The target was a STAS domain-containing protein from Dactylosporangium.

Target sequence: MGSDLTADREVTRGGPGPVRVTVRLRGLVDLGTQPILERALDEALAVRDVGEIEVDLSGLTLLDSTGIATILHAYRRGATRHIRVRAHGSTGMVHRVLDITGVLAVLTAED

Starting antibody Fv, with heavy chain (HC) and light chain (LC) each numbered sequentially: VH: EVQLEESGGGLVTPGGSLRLSCAASGYSIRVHPMSWVRQTPEKRLEWVAFIFPVDGGTSYPDTVKGRFTISRDDAKNTLYLQMSSLQSEDTAMYYCTRHRQLGGDYWGRGTTLTVSS VL: QAVVTQESALTTSPGETVTLTCRSSTGAITTRHGINWVQEKPDHLFTGLIGAANYRSAGVPVRFSGSLIGGKAALTITGAQTEDEAIYFCALQSEDILVFGGGTKLTVL

All structures were predicted, and every effect on binding was a computational judgment of the modelled interface, not a measurement.

The first variant combined HC F52Y in CDR-H2 with LC Y55R in CDR-L2, and it ranked far better than the starting design. HC F52 had rested against R76 and T80 on a target helix, and the tyrosine kept only the R76 contact. LC Y55 had leaned on target P18, whereas the long, flexible arginine hydrogen-bonded to the backbone of target H82, in the loop just past that helix. CDR-H3 also became more engaged: HC Q101 bonded to the backbone of target I83, and the main chain of HC Q101 and L102 bonded to target D111. This broader polar network probably explained the gain, although neither change could be credited alone. Both were carried forward in the new running best.

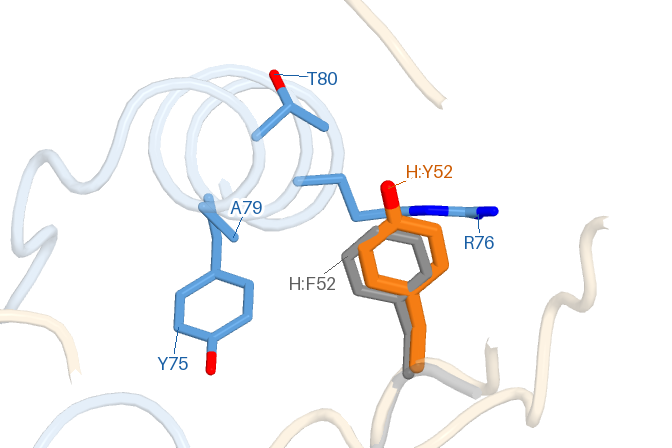
HC F52Y beside target Y75, R76, A79 and T80, with the old side chain in gray, the new one in orange and target residues in blue. The close-ups each come from a single predicted structure, whose polar contacts are dashed; a bond that most other predictions lack is treated as absent in the text.

HC Q101M, in CDR-H3, was strongly disfavored by the calculation. The glutamine had lain against target I83 and R84, bonding to the I83 backbone through its side chain and to D111 through its main chain. Methionine has a similar length but no amide, and with it the model could not place the antibody reliably. In this version of the loop, the bond to I83 may have been a necessary anchor. The change was not kept.

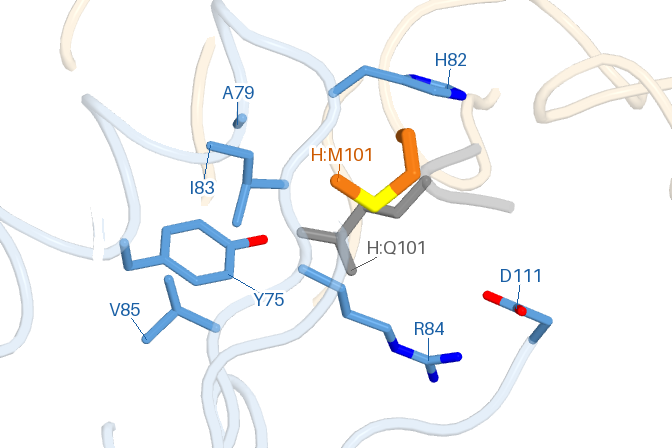
HC Q101M with target Y75, A79, H82, I83, R84, V85 and D111.

The pairing of HC Q101N with LC D96E, in CDR-L3, was far inferior by the score. Asparagine retained the amide but was one methylene shorter, perhaps too short to reach target I83. Glutamate lengthened an acidic LC side chain that had only grazed target T80. The predicted arrangement was too uncertain to yield new contacts, and the loss could not be divided between the changes. The running best stayed as it was.

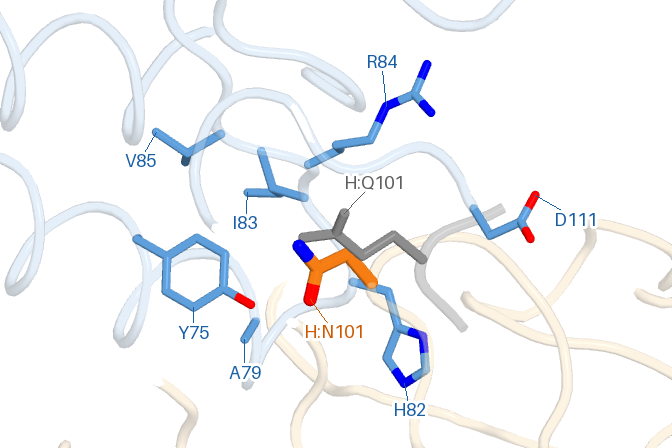
HC Q101N among target Y75, A79, H82, I83, R84, V85 and D111.

With LC T31V in CDR-L1, the design ranked worse. The threonine had sat at the rim of the interface, brushing target D49 and R81, and valine made no consistent contact. The two side chains have nearly the same shape, but valine has a methyl in place of the hydroxyl. It was plausibly a poorer neighbor for these charged residues, though such faint contacts explained little. Threonine was retained.

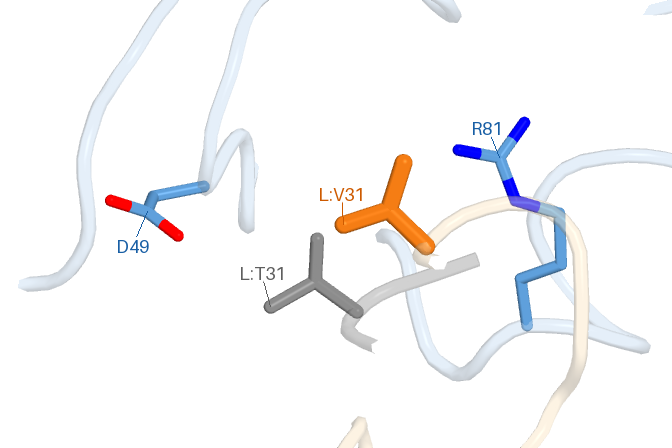
LC T31V near target D49 and R81.

The calculation heavily disfavored HC D55E in CDR-H2. The aspartate had formed a salt bridge with target R76, while the glutamate had no lasting partner on the target. Because the charge was unchanged, geometry was the likely cause: an extra methylene moves the carboxylate and gives it more freedom to wander. Even a conservative substitution can break an ion pair, and this one was set aside.

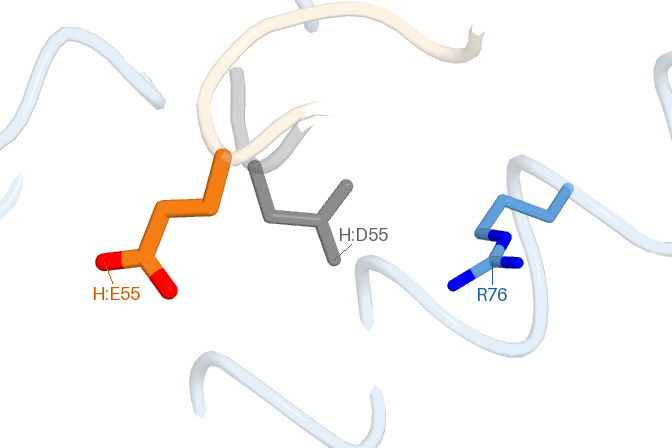
HC D55E and target R76.

HC H99R, in CDR-H3, proved far superior by the score. Like the histidine before it, the arginine hydrogen-bonded to the backbone of target A79 and lay against H82. The differences appeared around it. The main chain of HC G103 gained a bond to target H82, and LC D96 formed a salt bridge with target R76. Meanwhile HC Q101 gave up its bond to target I83, and LC A52 lost contact with H82.

Arginine suits the C-terminal end of a helix, where backbone carbonyls are exposed and the local field favors positive charge. A better fit there may have reseated the surrounding loops. This variant became the running best.

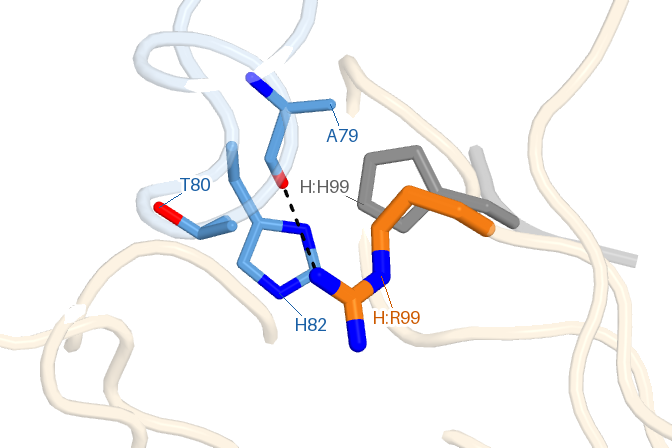
HC H99R next to target A79, T80 and H82.

A variant carrying HC V54S/R100Y ranked far worse. HC V54, in CDR-H2, had covered target L72 and V103, a hydrophobic patch for which a small, polar serine would be a poor match. HC R100, in CDR-H3, had bonded through its main chain to target H82 and rested against the acidic D111, so tyrosine removed a complementary charge and added a rigid ring. No dependable binding arrangement emerged. Either change could have been responsible, and both were dropped.

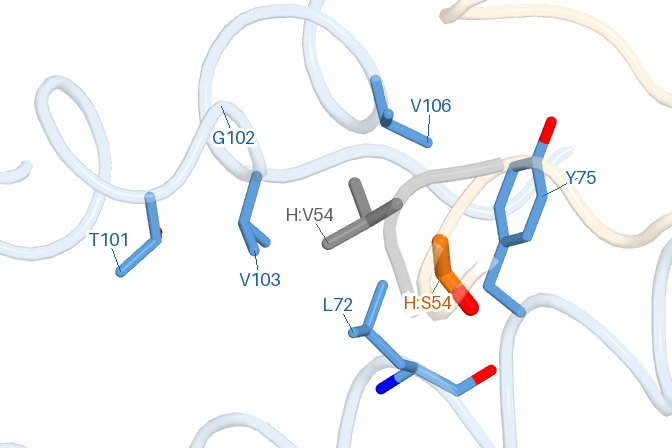
HC V54S, with the variant laid onto the earlier design's pose, alongside target L72, Y75, T101, G102, V103 and V106.

HC V31L, in CDR-H1, left the ranking about where it was. Valine had nestled against target A105, V106 and A109, and leucine touched the same residues, though a main-chain bond to target Y75 was no longer seen. This nonpolar surface apparently accepted a larger aliphatic group without rewarding it. The running best kept valine.

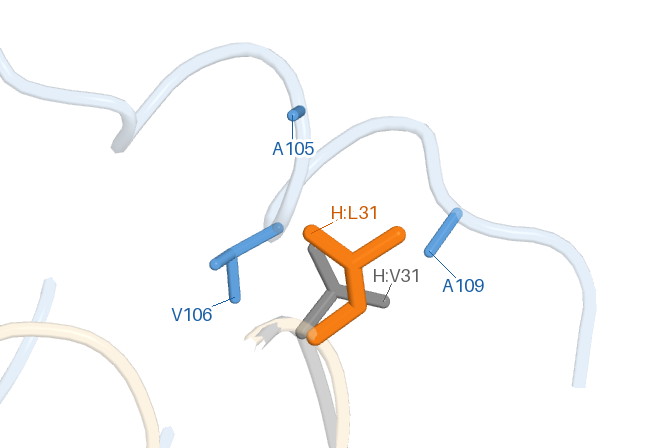
HC V31L against target A105, V106 and A109.

By the score, HC V54I was about level with the running best. Isoleucine preserved the valine's contacts with target L72 and V103 and extended to G102 and V106. Both side chains are branched and hydrophobic, and valine seemed already to cover the useful part of the patch. Touching more residues did not in itself improve the prediction, and the change was not adopted.

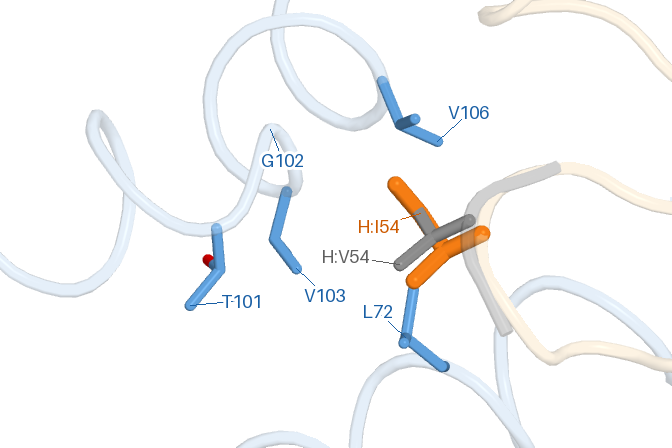
HC V54I with target L72, T101, G102, V103 and V106.

For HC V31L/Y106I, the calculation showed no real preference. HC L31 again met target A105, V106 and A109 without the bond to Y75. In CDR-H3, HC Y106 had only skimmed target D111, and the isoleucine did not reach the target steadily. HC L102 also slipped off D111. Since V31L alone had been neutral, the aromatic ring at HC 106 appeared to contribute little. Neither change was carried forward.

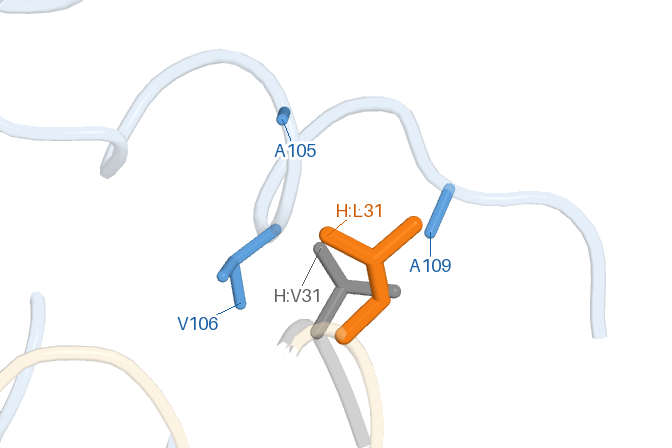
HC V31L, from the V31L/Y106I variant, beside target A105, V106 and A109.

LC Q93N, in CDR-L3, was inferior by the score. Glutamine had simply rested on target T80, and the shorter asparagine kept that contact while adding a hydrogen bond. HC R99 also gained a bond to the T80 backbone, and LC R32 came against target R81. However, the bonds from the LC T31 main chain to target R81 and from LC N36 to target H82 disappeared. The interface may have shifted toward T80 at the expense of more valuable CDR-L1 contacts, so a new hydrogen bond did not mean a net gain. Glutamine stayed.

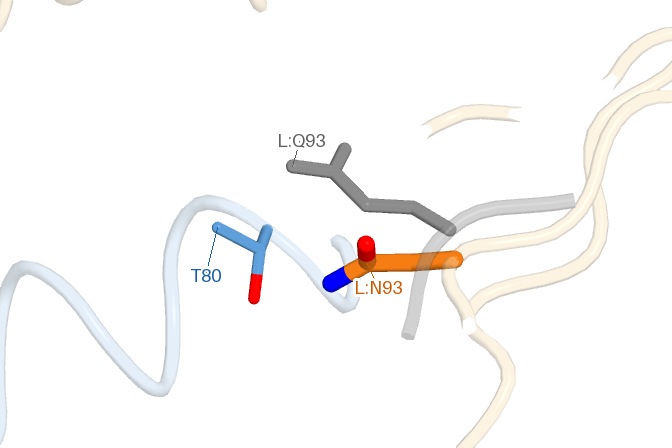
LC Q93N and target T80.

HC L102G, in CDR-H3, ranked about the same as the running best. Removing the side chain ended its contact with target D111, but the main-chain hydrogen bond to that residue survived. The backbone probably did the useful work here, as a leucine has little to offer a carboxylate. With no advantage to glycine, leucine remained.

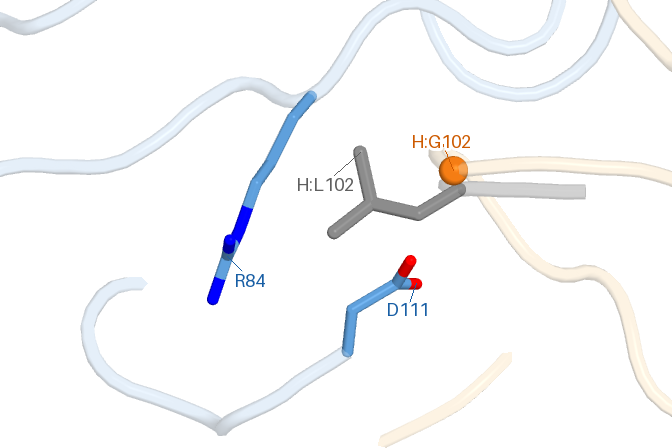
HC L102G near target R84 and D111.

The double change LC G51S/E95P was disfavored by a wide margin. LC G51, a framework residue, had been only just in contact with target H82, and serine pressed against it more fully. In CDR-L3, proline made the same marginal contact with target T80 as glutamate had. Elsewhere, the main-chain bonds from HC G103 to target H82 and from LC T31 to target R81 were lost, along with the contact between HC L102 and target D111. Serine may have crowded H82, or proline may have distorted its own loop, but the variant could not distinguish these possibilities. Both changes were discarded.

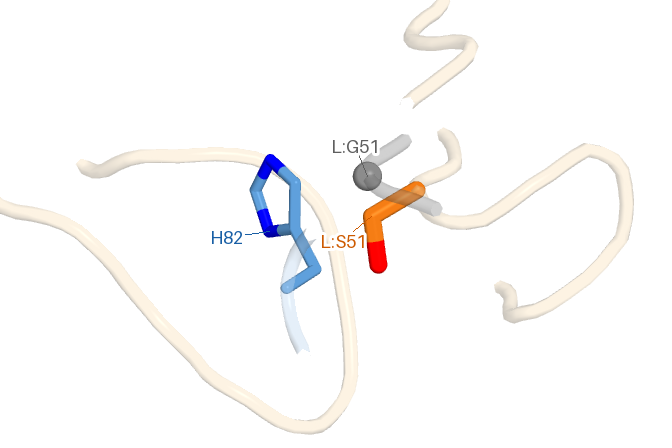
LC G51S beside target H82.

HC Q101M, now made in the design containing HC R99, was favored by the calculation. Here the glutamine had been hydrogen-bonding to target R84 and lying against R84 and D111. Methionine gave up the side-chain bond but kept both packing contacts and the main-chain bond to D111, and it also reached target A79 and H82. A salt bridge between HC R98 and target D111 was lost.

The same change had ranked far worse when HC 99 was histidine, and H99R was the only difference between the two backgrounds. A reasonable inference was that the rearrangement around HC R99 had freed position 101 from anchoring to target I83, so that a flexible nonpolar side chain could be more useful than an amide. Methionine was carried into the new running best.

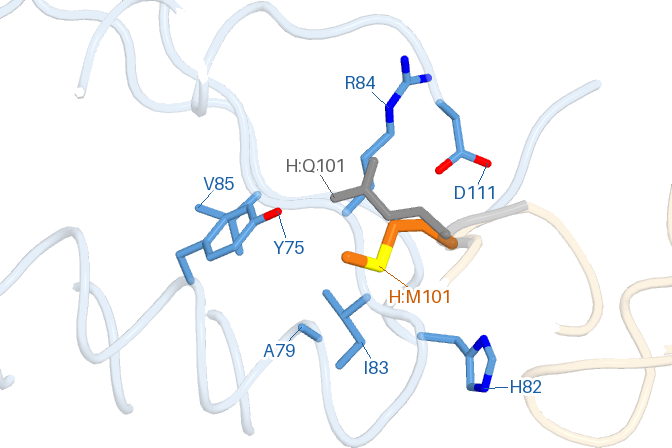
HC Q101M in the HC R99 background, with target Y75, A79, H82, I83, R84, V85 and D111.

Combining HC R99H with LC T31R gave a design that ranked far worse. The restored histidine had no stable target contact, so the arginine's hold on target A79 and H82 was gone. LC R31 formed a salt bridge with target D49 in place of the threonine's main-chain bond to R81. HC Y52 picked up target T80, HC R100 picked up D111, and HC D55 formed a salt bridge with R76, while LC D96 lost its own. The reversion was the likelier cause, because it recreated the HC H99 and M101 pairing that had already fared badly, although LC T31R was never tested alone. Neither change was kept.

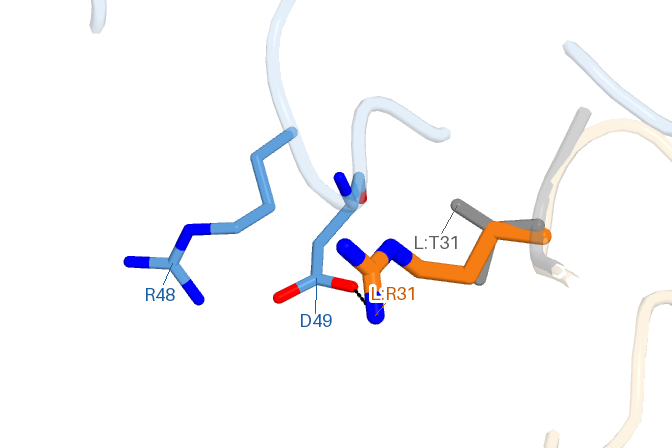
LC T31R near target R48 and D49.

The best design overall carried HC F52Y/H99R/Q101M and LC Y55R. It ranked far better than the starting antibody, and its interface was predicted with confidence.

Final sequence: VH: EVQLEESGGGLVTPGGSLRLSCAASGYSIRVHPMSWVRQTPEKRLEWVAFIYPVDGGTSYPDTVKGRFTISRDDAKNTLYLQMSSLQSEDTAMYYCTRRRMLGGDYWGRGTTLTVSS VL: QAVVTQESALTTSPGETVTLTCRSSTGAITTRHGINWVQEKPDHLFTGLIGAANRRSAGVPVRFSGSLIGGKAALTITGAQTEDEAIYFCALQSEDILVFGGGTKLTVL

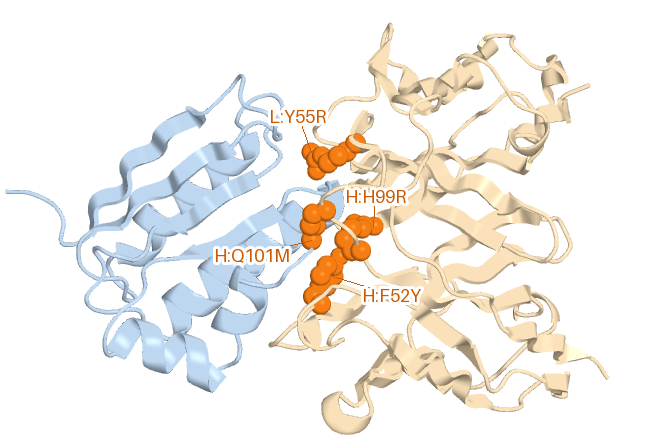
The whole final complex, with the target in pale blue, the binder in pale orange and side chains that differ from the start as orange spheres.

Taken together, the predictions favored a binder that gripped the helix end and loop at target A79 to H82. Arginine at HC 99 bonded to the A79 backbone, while the main chain of HC R100 and G103 and the side chains of LC N36 and R55 converged on H82. Methionine at HC 101 was preferred only with that arginine in place; otherwise glutamine was the better choice. Target D111 was held largely through the CDR-H3 backbone, leaving the side chain at HC 102 dispensable.

On the hydrophobic surface formed by target L72, V103, A105, V106 and A109, the predictions supported aliphatic residues at HC 31 and 54, and valine was large enough. Target R76 lay against HC Y52 and paired with an aspartate, HC D55 in the starting design and LC D96 in the final one. Threonine at LC 31 and glutamine at LC 93 were preferred to their close relatives.

The calculations argued against lengthening HC D55, pairing HC M101 with H99, or buying new peripheral contacts at the cost of the hydrogen bonds around target R81 and H82. Serine at HC 54 or LC 51, tyrosine at HC 100, asparagine at HC 101, proline at LC 95, glutamate at LC 96 and arginine at LC 31 also warranted caution, although each was disfavored only in combination with another change.